Student: The target is an Ig-like domain-containing protein from Gammaproteobacteria, and the binder is an antibody Fv.

Target: MNNHATRYGLWVLALSALSQPAQASTWQICRMDVRITEVVKRPYPQLQAQILKITPASATVECPEVGTTLTFTPETTDYQAPLPRRQWPGKGQSVRVDYRYLDGICKGDGNDYACRIKHYPLVDR

Starting binder: VH: EVKLEESGGGLVQPGGSMKLSCVASGFTLGDYNANWVRQSPEKGLDWVAEIDDDDDDVVTHYAESVKGRFTISRDDSKNSVYLQMNNLRPEDTGIYYCTPLLPPLDYWGQGTLVTVSA VL: DVVMTQTPLSLPVSLGDQASISCRSSQSALDSDGDNYLHWFLQKPGQSPKLLIYKASNRLSGVPERFSGSGSGTDFTLKISRVEAEDLGVYFCSQSHGNSVTFGGGTKLEIK

Backbone model:
Amino acid sequence: MNNHATRYGLWVLALSALSQPAQASTWQICRMDVRITEVVKRPYPQLQAQILKITPASATVECPEVGTTLTFTPETTDYQAPLPRRQWPGKGQSVRVDYRYLDGICKGDGNDYACRIKHYPLVDR
Amino acid sequence: EVKLEESGGGLVQPGGSMKLSCVASGFTLGDYNANWVRQSPEKGLDWVAEIDDDDDDVVTHYAESVKGRFTISRDDSKNSVYLQMNNLRPEDTGIYYCTPLLPPLDYWGQGTLVTVSA
Amino acid sequence: DVVMTQTPLSLPVSLGDQASISCRSSQSALDSDGDNYLHWFLQKPGQSPKLLIYKASNRLSGVPERFSGSGSGTDFTLKISRVEAEDLGVYFCSQSHGNSVTFGGGTKLEIK
Repeated sequence: MNNHATRYGLWVLALSALSQPAQASTWQICRMDVRITEVVKRPYPQLQAQILKITPASATVECPEVGTTLTFTPETTDYQAPLPRRQWPGKGQSVRVDYRYLDGICKGDGNDYACRIKHYPLVDR
Repeated sequence: EVKLEESGGGLVQPGGSMKLSCVASGFTLGDYNANWVRQSPEKGLDWVAEIDDDDDDVVTHYAESVKGRFTISRDDSKNSVYLQMNNLRPEDTGIYYCTPLLPPLDYWGQGTLVTVSA
Repeated sequence: DVVMTQTPLSLPVSLGDQASISCRSSQSALDSDGDNYLHWFLQKPGQSPKLLIYKASNRLSGVPERFSGSGSGTDFTLKISRVEAEDLGVYFCSQSHGNSVTFGGGTKLEIK
């Protein structure tokens, strides 16, 4: 209901490509410095941010490109829960996100398929 | 230990009023948007209302079926959310749950029963 | 509003069987962030709903591996590879992508 218009602000290039090997078994980590450009409050709260700097955990980790827009729900540092709303950064603030993903095989209705688990913990700089 | 406890339900006649309360413990409810969701055998789970977590400029949202009749509010000093229900109808009958409704958070109370019957 | 259609309404099984529950959304649950905002809950008798799967395929911590979710856009499936007695109850899907949160009508998983 609210934030419907901000949800339509779809200028974000999502990581939709499945170029990753389906058999990756370790977390891939991209440390990203981002600037918050929009705060979406409902129905599912999200941040939009411009990526300012990326440091992959290793040379083989695929990360988003600097300058692209990221849409995410910020999480606690241990990525077990959404970050409490009063701890969310505001528009214009710069923060660090340890974007982490794990590619694997998920089981569907009669078929396995490639899938990605993603987390966006905010971390101290 | 996280808990949500709804209260204030009971039997009420059509056209009547009732106020529900929800008290959180083990976490700060004001850190999240808060929602009322109701459940009945006929309609299943049915979202009712939402109040955002902004202390200065509170925004509320309502299901079309309850607009103008229900008012959600909160009191962060009491870690509580409320639902004032006016001009109640038989179709408002159900168990009312309080929840942030924000997966992967899985915080729900046990619900409070509202019965609207002549 | 977004209408969520679940099938079947009732799913009788024997313990150890595989179970499959379908949820279809009248509007896409796929967001621009690449995630599907479609979630699965289990409600056991006398209890509040409990989250099992969020964003289509992510198991909540503590949910057994026999539960898996799949699908994208408008068609989603919850699968239980080997039904156990503790899995019995009513399963609901929910979407949180549209203007409001809406729920499916439920699927009762019960013993034959």

What is the site like?

Tutor: Proline-rich loops surround Tyr44, with the basic Lys41, Arg42, Arg85, Arg86 and Lys118 nearby. Target residues go unprefixed, while H: and L: mark the binder's heavy and light chains, each numbered sequentially. All structures and outcomes here are computed predictions, unverified by measurement.

Student: Is the variant with H:Leu101→Phe, L:Ser96→Gly and L:Val101→His predicted to bind less well than the starting sequence?

Tutor: No, better binding is predicted, and it becomes the parent sequence. In CDR-L3, L:His101 rests against Tyr44, where valine made no lasting contact. H:Phe101 grazes Tyr44, and L:Gly96, like serine, brushes Pro43 and Tyr44. L:His39 gains a hydrogen bond to Tyr44 and H:Asp52 a salt bridge to Arg42, while H:Pro103 and L:Asn99 lose backbone hydrogen bonds. Enclosing Tyr44 probably helps, though no mutation can be credited alone.

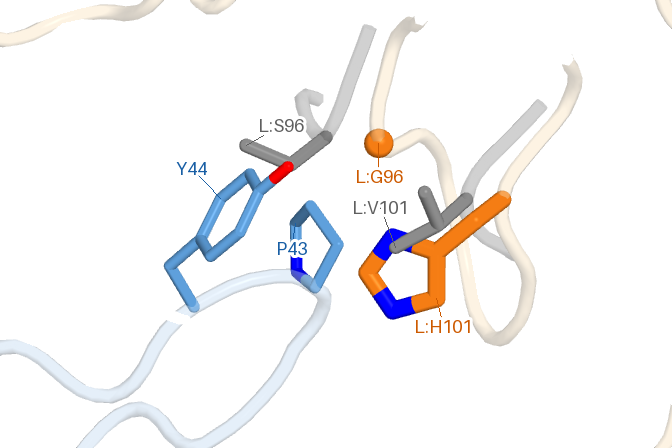
L:Ser96→Gly and L:Val101→His beside Pro43 and Tyr44, with old side chains gray, new ones orange and target residues blue. Dashes in these pictures mark polar contacts in a single prediction; some don't hold up in repeat predictions, and the text doesn't count them.

Student: Classify the predicted effect of H:Asp52→Tyr as affinity-enhancing, affinity-reducing or neutral.

Tutor: Strongly affinity-reducing, by prediction. This CDR-H2 aspartate pairs with Arg42, and the variant cannot be placed reliably. A bulky, neutral ring presumably suits that basic patch poorly.

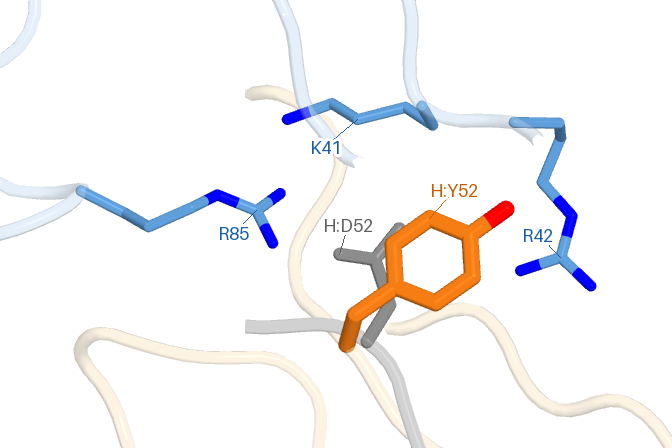
H:Asp52→Tyr near Lys41, Arg42 and Arg85.

Student: I only have budget for variants expected to improve binding. Does H:Tyr32→Asp qualify?

Tutor: It doesn't; predicted binding falls sharply, leaving no dependable arrangement. This CDR-H1 tyrosine only skims Pro82 and Pro84, so its contacts don't explain the size of the loss.

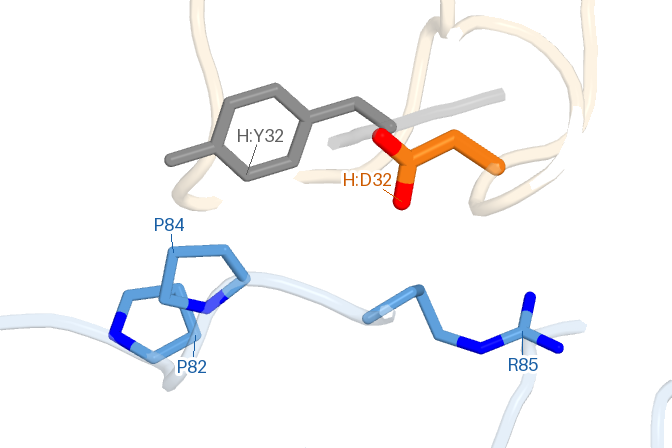
H:Tyr32→Asp near Pro82, Pro84 and Arg85.

Student: Is L:His101→Phe expected to bind less well than the parent sequence?

Tutor: Yes, much weaker binding is expected. Histidine lies against Tyr44, whereas phenylalanine leaves the complex uncertain. Aromaticity alone seems insufficient; histidine's smaller size or polar nitrogens may matter.

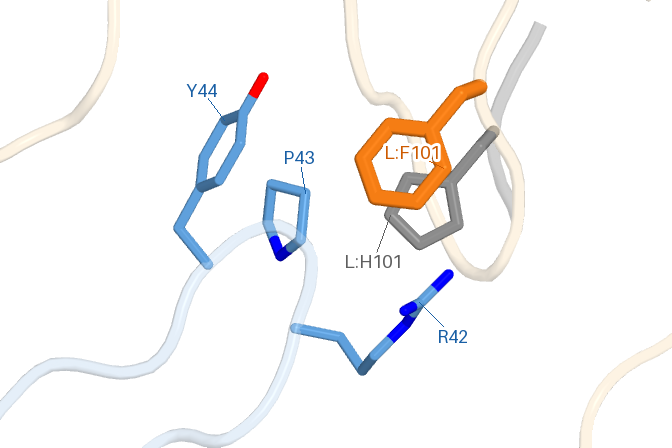
L:His101→Phe beside Arg42, Pro43 and Tyr44.

Student: How would you classify H:Glu50→Phe?

Tutor: As greatly reducing predicted affinity, with no trustworthy placement. The CDR-H2 glutamate only lightly contacts Arg42 and Pro43, but its charge may complement the arginine, and a rigid ring could crowd that loop.

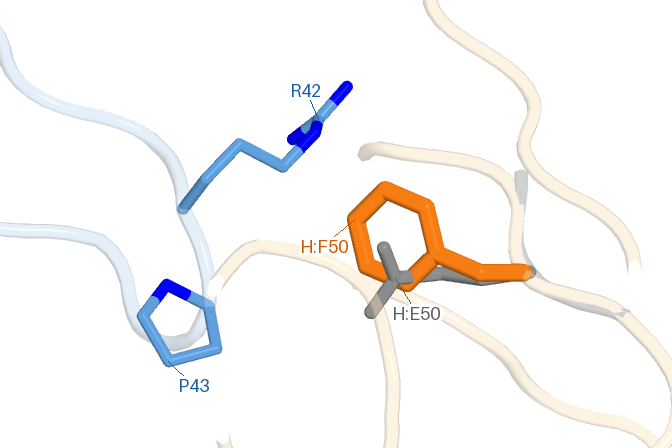
H:Glu50→Phe, laid onto the parent sequence's pose, near Arg42 and Pro43.

Student: Does L:Ser57→Phe qualify for my budget?

Tutor: It qualifies; predicted binding rises greatly, and the mutation is carried forward. This CDR-L2 serine had no stable contact, but phenylalanine settles onto Cys106, Cys115, Arg116 and Ile117 in the target's strands. Covering this largely nonpolar patch probably drives the gain. Framework residues L:Ser70 and L:Lys79 also gain hydrogen bonds to the backbones of Lys107 and Gly108, respectively.

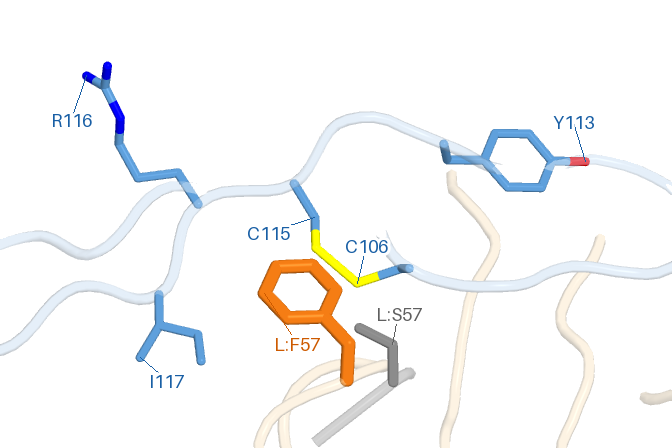
L:Ser57→Phe with Cys106, Tyr113, Cys115, Arg116 and Ile117.

Student: Is weaker binding predicted for H:Asp31→Pro, L:Asp35→Tyr and L:Tyr37→Ala together?

Tutor: Yes, far weaker binding is predicted, and the geometry is unresolved. In CDR-H1, H:Asp31 contacts Pro84, bonds backbone to backbone with Arg85 and forms a salt bridge with Arg86. In CDR-L1, L:Asp35 pairs with Lys118, while L:Tyr37 leans on Tyr44 and hydrogen-bonds to Gln46. Removing either charge or the ring could be responsible.

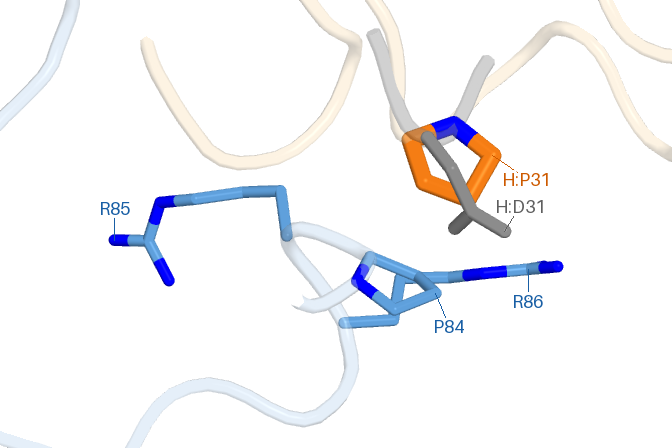
H:Asp31→Pro, overlaid on the parent sequence's pose, near Pro84, Arg85 and Arg86.

Student: Classify the variant combining H:Asp31→Tyr, L:Gly96→Tyr and L:Gly98→Val.

Tutor: It is predicted to be severely affinity-reducing, with no reliable fit. The acid facing Arg86 disappears, and the CDR-L3 glycines, which skirt the loop around Pro43, may lack room for these replacements. The effects can't be separated.

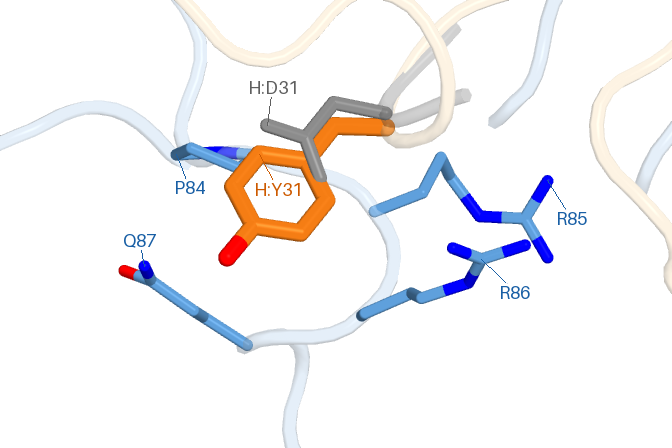
H:Asp31→Tyr beside Pro84, Arg85, Arg86 and Gln87.

Student: Does L:Gly34→Leu with L:Gly98→Tyr and L:His101→Tyr earn a place in my budget?

Tutor: It doesn't; expected binding drops steeply, and no convincing complex emerges. L:Gly34 has no persistent contact, and L:Gly98 just grazes Arg42 and Pro43. Losing histidine against Tyr44 is a plausible cause, given the phenylalanine result, but isn't isolated here.

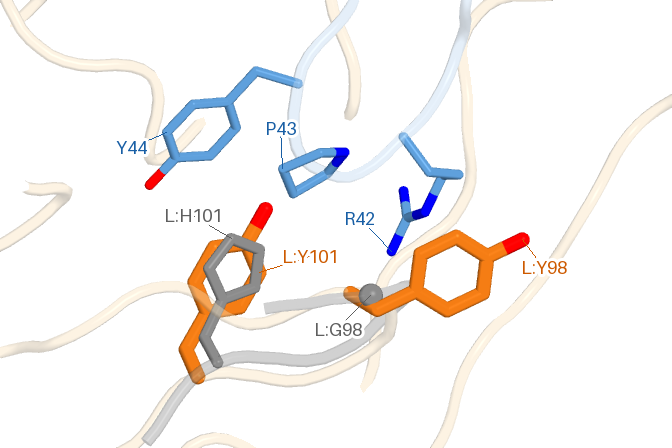
L:Gly98→Tyr and L:His101→Tyr near Arg42, Pro43 and Tyr44.

Student: Are H:Asp31→Ser, H:Pro104→Ile and L:Asp35→Gly together expected to weaken binding?

Tutor: Yes, a large loss is expected, with the binder's position uncertain. The charges pairing with Arg86 and Lys118 are gone, as is the CDR-H3 proline against Pro82. Any of these may contribute.

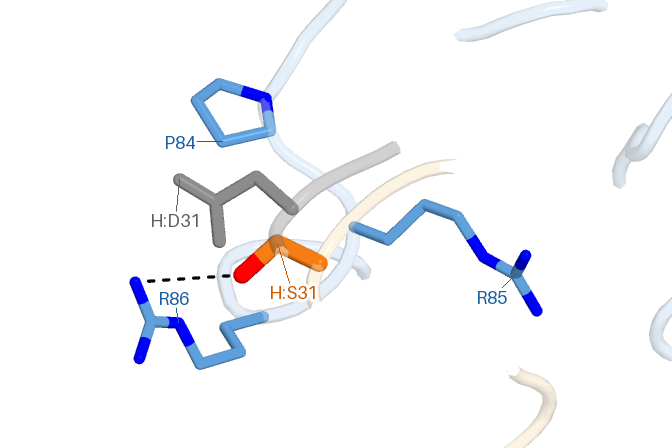
H:Asp31→Ser near Pro84, Arg85 and Arg86.

Student: Classify H:Asp31→Val on its own.

Tutor: Strongly affinity-reducing in the model. Valine still nestles against Pro84 and Arg86, but the Arg86 salt bridge and Arg85 backbone hydrogen bond vanish, along with some contacts elsewhere. Packing apparently cannot replace those polar interactions, which fits the other variants lacking this aspartate.

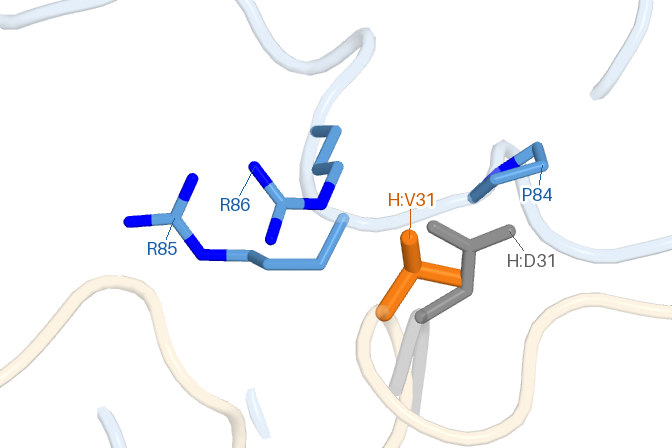
H:Asp31→Val beside Pro84, Arg85 and Arg86.

Student: Is H:Leu105→Phe an improvement I can budget for?

Tutor: No; predicted binding goes far down. Phenylalanine meets Pro82 as leucine did, but its CDR-H3 neighbors H:Leu102 and H:Pro104 lose their packing there. The larger ring may displace the loop.

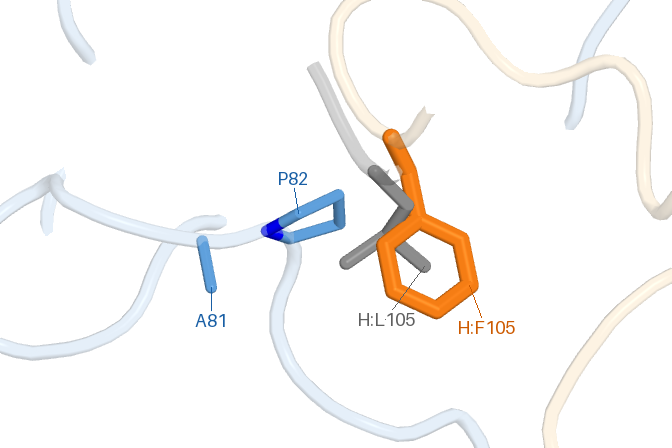
H:Leu105→Phe near Ala81 and Pro82.

Student: Is H:Leu105→Ser predicted to bind less well than the parent sequence?

Tutor: Yes, much weaker binding is predicted, without a credible placement. Serine is probably too small and polar to cover Pro82. Together with phenylalanine, it suggests a need for leucine's size and nonpolar shape.

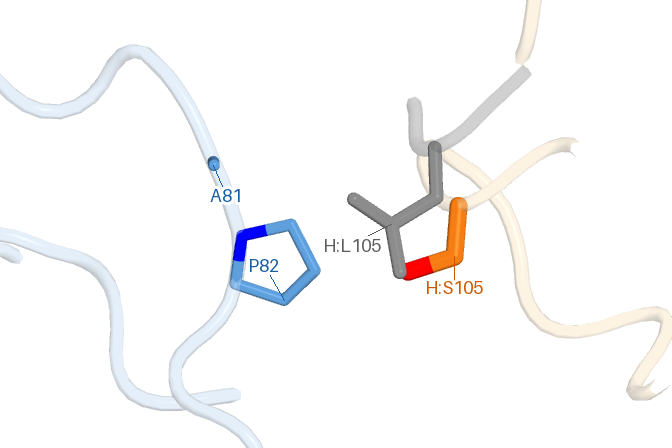
H:Leu105→Ser near Ala81 and Pro82.

Student: Classify the variant with H:Pro104→Gly, L:Asp31→Leu and L:Gly98→Lys.

Tutor: Affinity-enhancing, by prediction, so it becomes the parent sequence. L:Leu31 sits against Pro43, where aspartate merely brushed Gln46. L:Lys98 turns a glancing contact into a backbone hydrogen bond with Arg42. H:Gly104 gives up close packing on Pro82, only skimming Gln80 through Pro82. Elsewhere, H:Asn33 reaches Pro45 and L:Ser61 hydrogen-bonds to Gln80, though some packing is lost, including L:Phe57 on Arg116. Leucine plausibly suits the nonpolar proline ring, but the credit belongs to the combination.

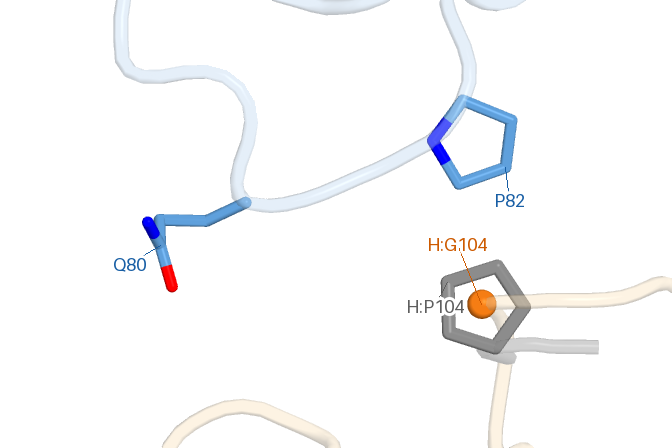
H:Pro104→Gly beside Gln80 and Pro82.

Student: Does H:Gly104→Tyr qualify for the budget?

Tutor: It doesn't; modelled binding goes down. Tyrosine replaces glycine's light touch with packing against Thr73 and Pro82, and H:Asp53 gains a salt bridge to Arg85. However, H:Asn33 leaves Pro45 and L:Ser61 loses its bond to Gln80. The bulk may shift the interface at a net cost.

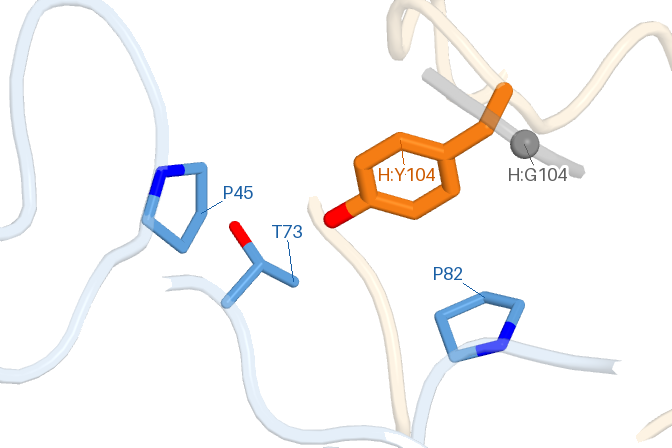
H:Gly104→Tyr near Pro45, Thr73 and Pro82.

Student: Is weaker binding expected with H:Asn33→Gln, H:Ala34→Met and H:Leu102→Gln?

Tutor: Yes, far weaker binding is expected. H:Gln33 only grazes Pro45, where asparagine fitted closely. H:Gln102 lies against Pro82, whereas leucine brushed Tyr44 and Pro45. H:Met34, like alanine, has no steady contact, and L:Ser61 again loses Gln80. A poorer fit around Pro45 is possible, but no single cause is established.

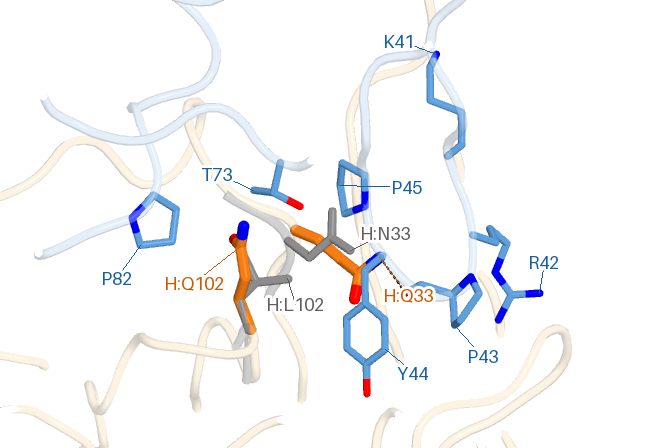
H:Asn33→Gln and H:Leu102→Gln with Lys41 through Pro45, Thr73 and Pro82.

Student: Which design comes out best overall?

Tutor: The one carrying H:Leu101→Phe, H:Pro104→Gly, L:Asp31→Leu, L:Ser57→Phe, L:Ser96→Gly, L:Gly98→Lys and L:Val101→His. It is predicted to bind far better than the start, with a confidently modelled interface.

Its sequence: VH: EVKLEESGGGLVQPGGSMKLSCVASGFTLGDYNANWVRQSPEKGLDWVAEIDDDDDDVVTHYAESVKGRFTISRDDSKNSVYLQMNNLRPEDTGIYYCTPFLPGLDYWGQGTLVTVSA VL: DVVMTQTPLSLPVSLGDQASISCRSSQSALLSDGDNYLHWFLQKPGQSPKLLIYKAFNRLSGVPERFSGSGSGTDFTLKISRVEAEDLGVYFCSQGHKNSHTFGGGTKLEIK

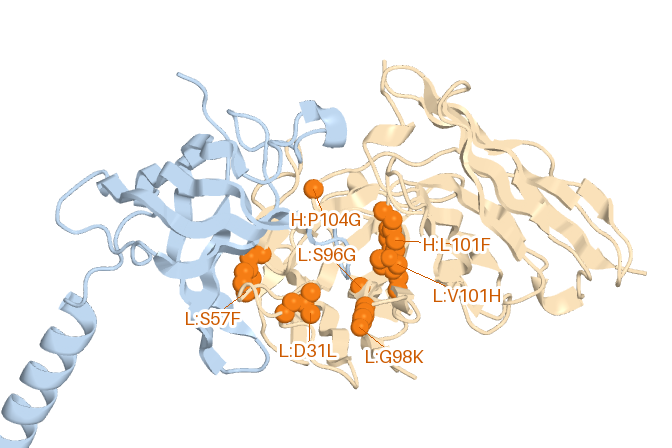
The final complex, with the target pale blue, the binder pale orange and side chains differing from the start as orange spheres.

Student: So what does this target want from a binder?

Tutor: The predictions favor acids facing its basic residues: H:Asp31 at Arg86, H:Glu50 and H:Asp52 at Arg42, and probably L:Asp35 at Lys118, although that one never changes alone. They favor surrounding Tyr44 with L:Tyr37, L:His39 and L:His101, rings that can both pack and hydrogen-bond. Nonpolar surfaces call for nonpolar partners: L:Phe57 on Cys106, Cys115 and Ile117, the clearest individual gain, H:Leu105 on Pro82, and perhaps L:Leu31 on Pro43.

They disfavor removing those acids, swapping H:Tyr32 for another acid, enlarging the ring at L:His101, putting tyrosine in place of H:Gly104, or making H:Leu105 either bulkier or small and polar.